A minibinder against Acinetobacter phosphohistidine phosphatase

The surface covered by this binder was a patch of beta strands, with their neighbouring loops and a short stretch of helix, on a phosphohistidine phosphatase from Acinetobacter. The target sequence may represent just one domain of that protein. The binder was a three-helix design of 90 residues.

Target sequence: MPNKKRLSVGDPVVYQNDLYPAYHNIGVVTEVSTNTLQVLWDKEQQPRIERLDRVRKAKANEVQAQCRIL

Starting binder sequence: SSEEVKLLMKEIKNAYQQASKLKGKAKSEEQLISVERFMDRLEDYYILLIEAGKSDNKELSEIISKIIKIQRENDMEKLIKEFEKEANSQ

Every structure here was modelled, and every effect on binding came from a computed score rather than an experiment. In each round a script altered the incumbent, meaning the best design so far, and the variant was compared with it.

Round 1 changed binder Lys78 to Asn, on helix 3, and the variant scored about level with the starting design. The starting design could not be placed on the target with confidence, so the role of the lysine was unknown. The asparagine made no consistent target contact, and the change was not kept.

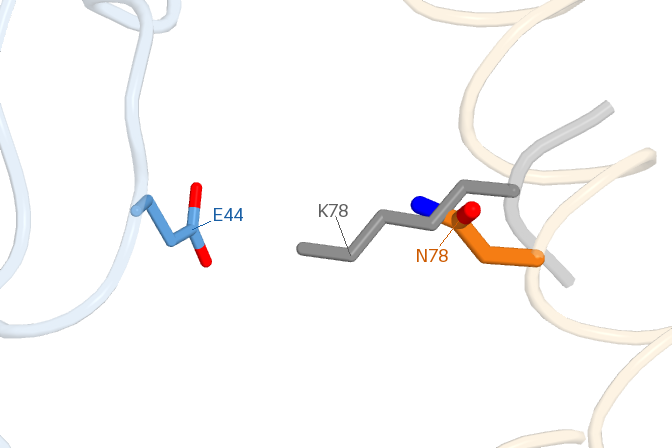
Binder Lys78 to Asn with target Glu44, showing the old side chain in gray, the new one in orange and the target residue in blue. Dashes in these pictures mark polar contacts in a single prediction; the text follows the consensus of the predictions, so the two can differ.

In round 2, binder Arg41 to Lys on helix 2 was predicted to bind worse than the incumbent. Lysine keeps the positive charge but lacks arginine's flat, hydrogen-bonding guanidinium group. That may have mattered, although neither design had a reliable pose in which to check.

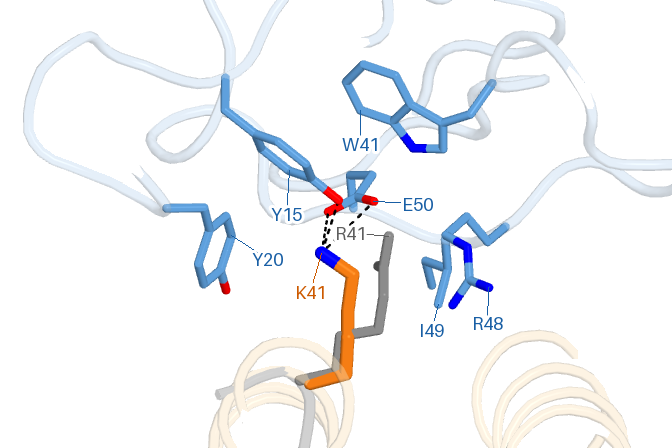
Binder Arg41 to Lys with target Tyr15, Tyr20, Trp41, Arg48, Ile49 and Glu50.

Round 3 tried binder Gln71 to Asn on helix 3 and scored about the same as the incumbent. The change shortened the side chain while keeping its amide. Placement on the target stayed uncertain, leaving no contacts to compare.

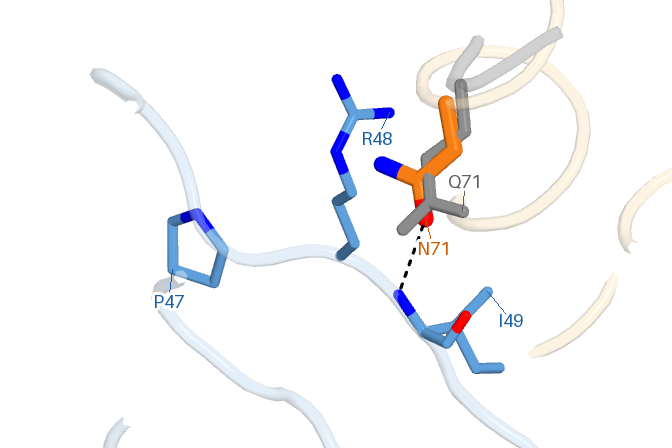
Binder Gln71 to Asn with target Pro47, Arg48 and Ile49.

Binder Asn74 to Arg, in round 4, left predicted binding essentially unchanged. The longer side chain reached from helix 3 to form a hydrogen bond with target Gln46. The bond brought no evident gain, perhaps because exposed polar groups can bond to water about as well, and the change was dropped.

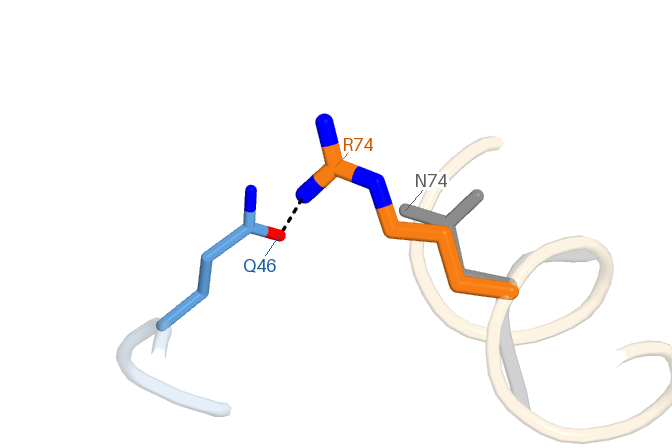
Binder Asn74 to Arg with target Gln46.

Round 5 changed binder Ile67 to Val on helix 3 and scored on a par with the incumbent. Valine is a branched hydrophobic residue like isoleucine, one carbon smaller. Neither version settled into a dependable pose.

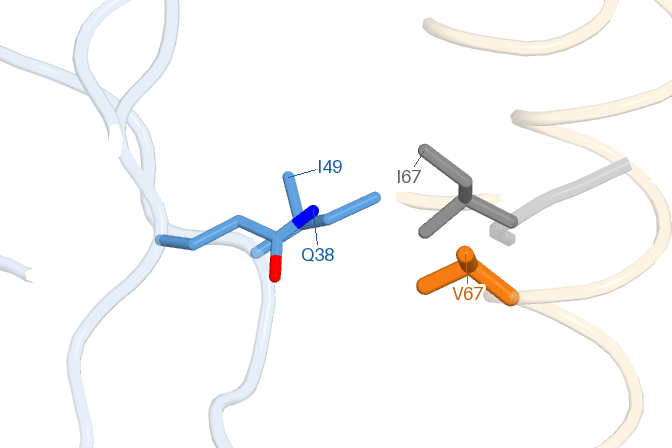
Binder Ile67 to Val with target Gln38 and Ile49.

Round 6 combined binder Arg37 to Phe on helix 2 with Gln71 to Ala on helix 3, and the pair scored below the incumbent. Both changes replaced polar side chains with nonpolar ones. There were no trustworthy contacts to explain the loss, and it could not be assigned to either change alone.

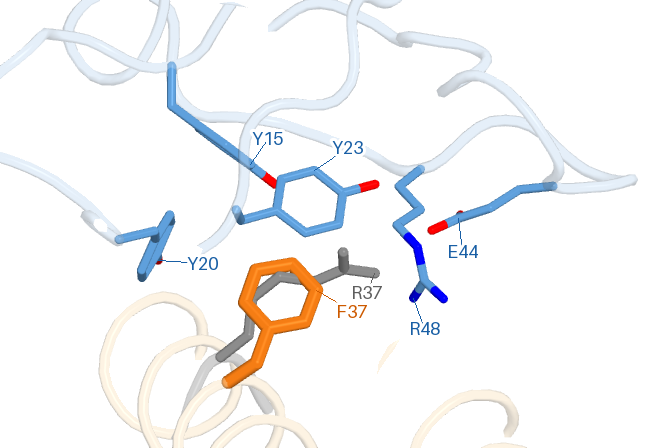
Binder Arg37 to Phe with target Tyr15, Tyr20, Tyr23, Glu44 and Arg48.

With binder Asp75 to Glu, the round 7 variant was predicted to bind about as well as the incumbent. The negative charge moved farther out from helix 3, but the binder's position on the target remained unresolved.

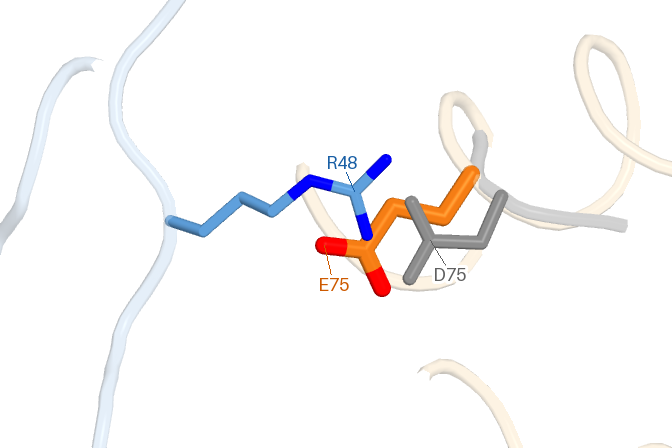
Binder Asp75 to Glu with target Arg48.

Round 8 changed binder Gln71 to Val and roughly tied with the incumbent. The valine found no stable partner on the target. Together with round 3, this suggested that the starting design depended little on the glutamine.

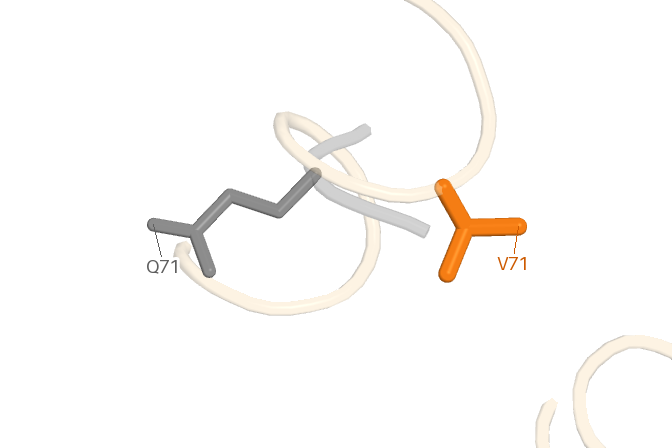
Binder Gln71 to Val, with the old binder laid onto the new pose and no target residue near enough to be drawn.

In round 9, binder Ile47 to Ser on helix 2 made no appreciable difference to the score. A hydrophobic side chain gave way to a small polar one, with no well-defined pose before or after. The starting design was still the incumbent.

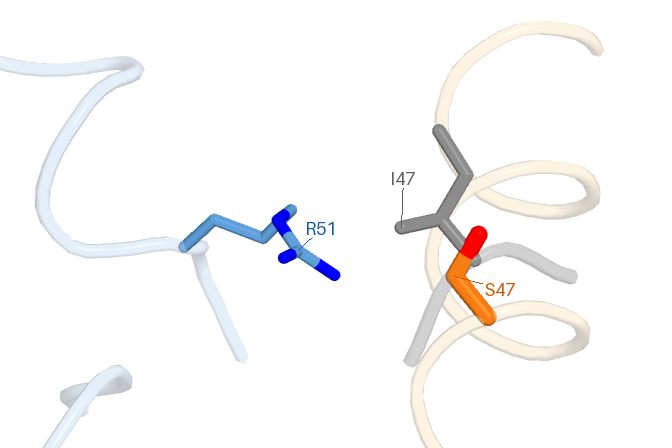
Binder Ile47 to Ser with target Arg51.

Round 10 changed binder Leu48 to Met on helix 2, and the variant was predicted to bind better. Where the leucine design had no reliable placement, the methionine lay against target Thr36, Ile49, Glu50 and Arg51, all on the strands. Methionine is longer than leucine, unbranched and more flexible, which may have let it fit over the target isoleucine and the nonpolar portions of its neighbours. This variant became the incumbent.

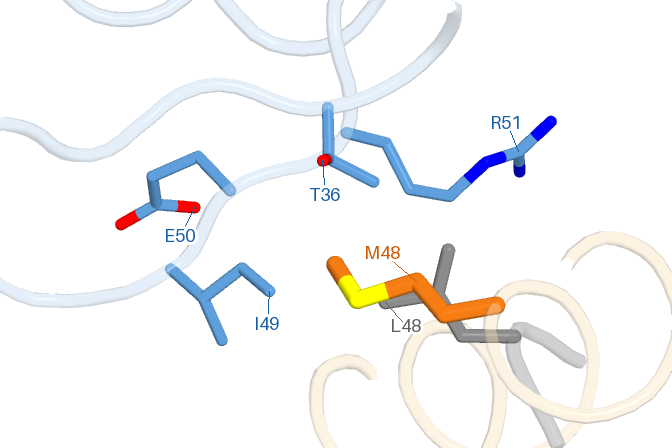
Binder Leu48 to Met with target Thr36, Ile49, Glu50 and Arg51.

Binder Ile67 to Phe, in round 11, scored below the new incumbent. Both side chains rested on target Ile49, but the pose shifted with the larger ring. Binder Ile47 lost contact with target Arg51, binder Met48 left target Glu50, and binder Gln71 lost its hydrogen bond to the backbone of target Ile49. Meanwhile, binder Arg37 gained packing and a hydrogen bond with target Tyr15, plus a salt bridge with target Glu44. The ring probably pushed the binder out of its fit on the strands, at a cost the new contacts did not repay.

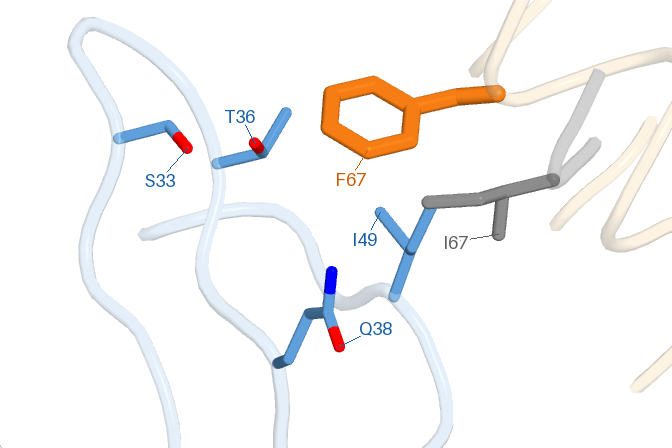
Binder Ile67 to Phe with target Ser33, Thr36, Gln38 and Ile49.

Round 12 paired binder Arg37 to Lys with Arg41 to Lys, and the variant was predicted to bind far worse. In the incumbent, binder Arg37 lay against target Tyr20 and Tyr23. Binder Arg41 formed a hydrogen bond to target Tyr15 and leaned on target Arg48 despite their like charges. With the lysines, the binder could no longer be placed reliably. Since charge was preserved, the likely loss was the guanidinium group, which can stack on aromatic rings and even on other arginines. The round did not separate the changes, although Arg41 to Lys alone had lowered the starting design's score.

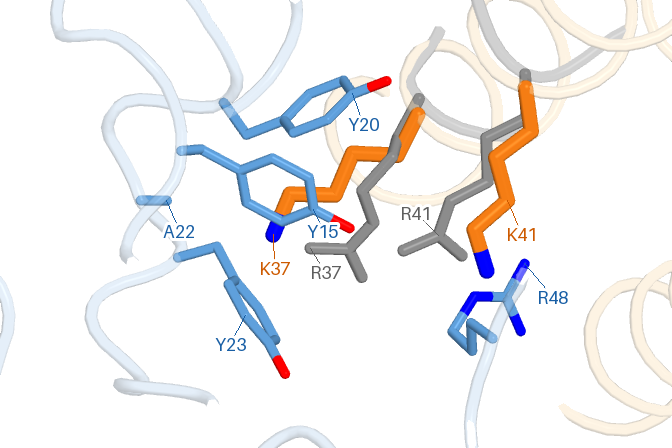
Binder Arg37 to Lys and Arg41 to Lys, laid onto the earlier design's pose, with target Tyr15, Tyr20, Ala22, Tyr23 and Arg48.

In round 13, binder Glu51 to His on helix 2 scored far below the incumbent. The glutamate had only grazed target Asn35, yet the histidine variant lacked a dependable pose. So light a contact did not explain so large a loss. One possibility was that the negative charge helped at a distance, on a target face rich in arginine.

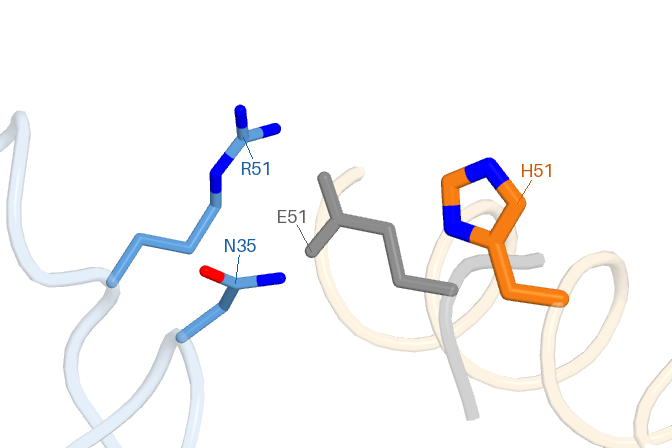
Binder Glu51 to His with target Asn35 and Arg51.

Round 14 combined binder Tyr16 to Leu on helix 1 with Asp40 to Ile on helix 2, and the variant scored far above the incumbent. Binder position 16 had no lasting target contact in either form. At binder position 40, both side chains sat against target Tyr20, and isoleucine plausibly offered that ring a better partner than a carboxylate, which is costly to take out of water. The leucine could have helped within the binder's own fold, however, so neither change could be credited alone. Both were carried forward, even though binder Arg41 lost its hydrogen bond to target Tyr15.

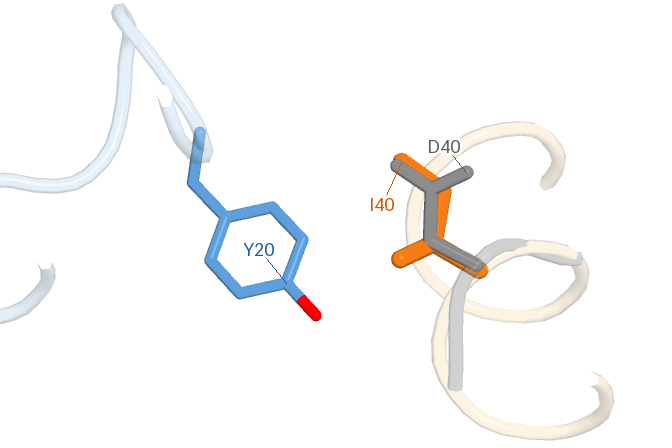
Binder Asp40 to Ile with target Tyr20.

Round 15 changed binder Glu51 to Arg, giving a variant predicted to bind far worse. The glutamate had been in marginal contact with target Asn35 and Arg51, and its replacement brought a positive charge close to that target arginine. Repulsion and the loss of the acid were likely causes, the latter also fitting the histidine result. Elsewhere, binder Arg37 regained contact with target Tyr23, and binder Arg41 formed a hydrogen bond to target Tyr15 and a salt bridge with target Glu50, without rescuing the score.

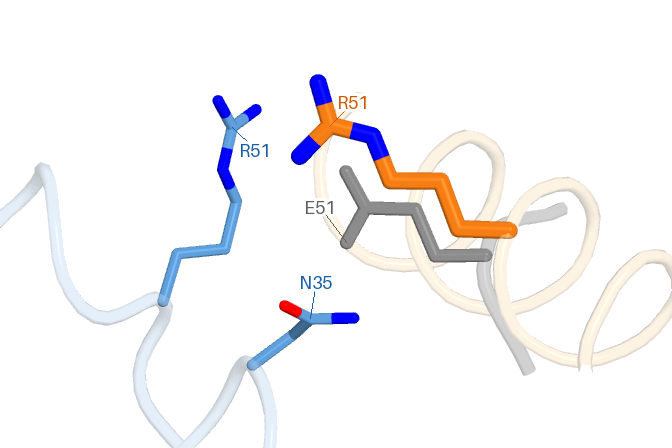
Binder Glu51 to Arg with target Asn35 and Arg51.

Binder Asp44 to Phe on helix 2, in round 16, scored far below the incumbent. The aspartate had nestled against target Arg51 and formed salt bridges with target Arg51 and Arg54. With phenylalanine there was no longer a credible pose. The site appeared to need a negative charge, though the bulk of the ring may also have interfered.

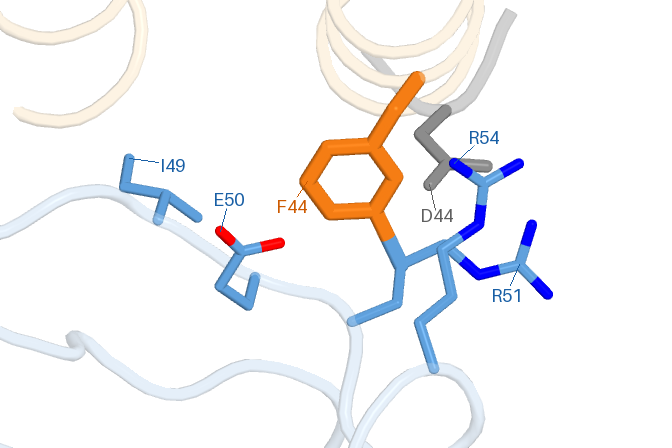
Binder Asp44 to Phe with target Ile49, Glu50, Arg51 and Arg54.

In round 17, binder Leu60 to Glu on helix 3 was predicted to bind better. The leucine had only brushed target Ser33. The glutamate packed against that serine and formed hydrogen bonds to the backbone and side chain of target Thr34. A carboxylate can accept such bonds from backbone amides and hydroxyls, which probably suited this polar loop better than a hydrocarbon did. The variant became the incumbent.

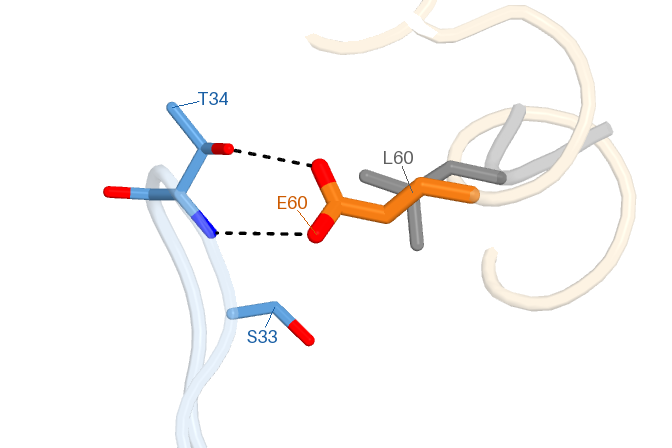
Binder Leu60 to Glu with target Ser33 and Thr34.

Round 18 changed binder Ile67 to Thr and scored about level with the incumbent, which stayed in place. Threonine kept the contact with target Ile49. Isoleucine, valine and threonine all branch at the beta carbon, so the results suggested that a compact shape mattered more here than hydrophobicity, with phenylalanine too large. The valine result was weaker evidence, having come from a design with no settled pose.

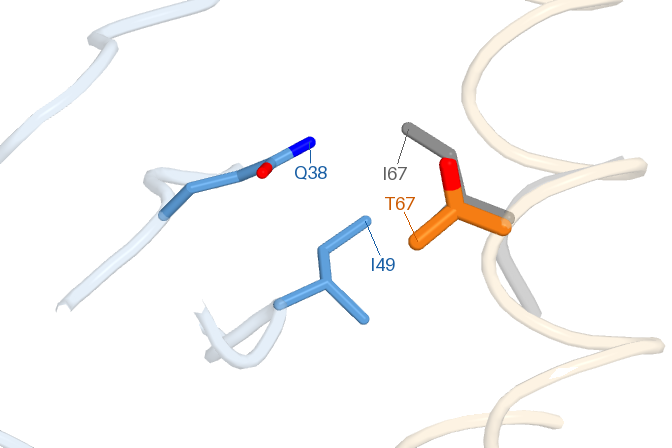
Binder Ile67 to Thr with target Gln38 and Ile49.

The best design overall was the one from round 17. It carried Tyr16 to Leu, Asp40 to Ile, Leu48 to Met and Leu60 to Glu, had a confidently modelled interface, and was predicted to bind far better than the starting design.

Final binder sequence: SSEEVKLLMKEIKNALQQASKLKGKAKSEEQLISVERFMIRLEDYYIMLIEAGKSDNKEESEIISKIIKIQRENDMEKLIKEFEKEANSQ

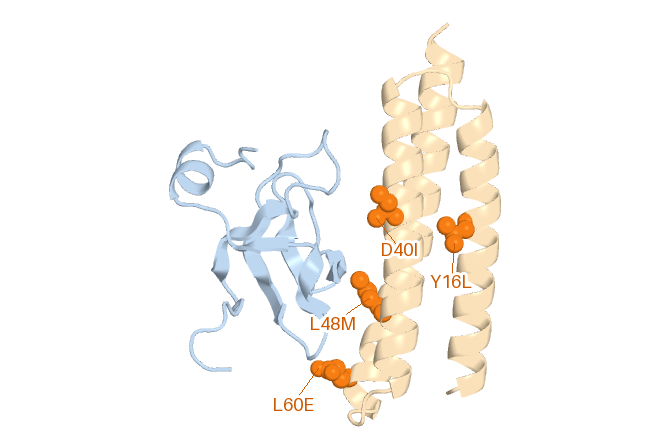
The whole final complex, with the target in pale blue, the binder in pale orange and the side chains that differ from the start as orange spheres.

The predictions favored a binder that met this target with helices 2 and 3 and placed well-fitted nonpolar side chains over its strands. Flexible Met48 on the binder covered target Thr36 and Ile49 through Arg51. Binder Ile64 and a compact residue at position 67 also met target Ile49, while binder Ile47 lay along target Arg51. At the target's tyrosine-bearing loop, the favored design set Arg37 and Ile40 against target Tyr20 and Ile33 against target Ala22, although the benefit of binder Ile40 was seen only together with Leu16.

Around that packing, the predictions favored acids facing the target's arginines and its polar loop. Binder Asp44 paired with target Arg51 and Arg54, binder Glu51 formed a salt bridge with target Arg51 in the final model, and binder Glu60 hydrogen-bonded to target Thr34. Target Arg48 was surrounded by binder Arg41, Tyr45, Gln71 and Asp75, with the tyrosine supplying a hydrogen bond, the aspartate a salt bridge, and the glutamine also bonding to the backbone of target Ile49. None of that group was tested singly once the pose had settled.

The predictions weighed against giving up the acids at binder positions 44 and 51, putting a bulky ring at position 67, and replacing the arginines at positions 37 and 41 together with lysine. They favored preserving the fit on the strands and the charge match with the target's arginines over gaining extra contacts elsewhere.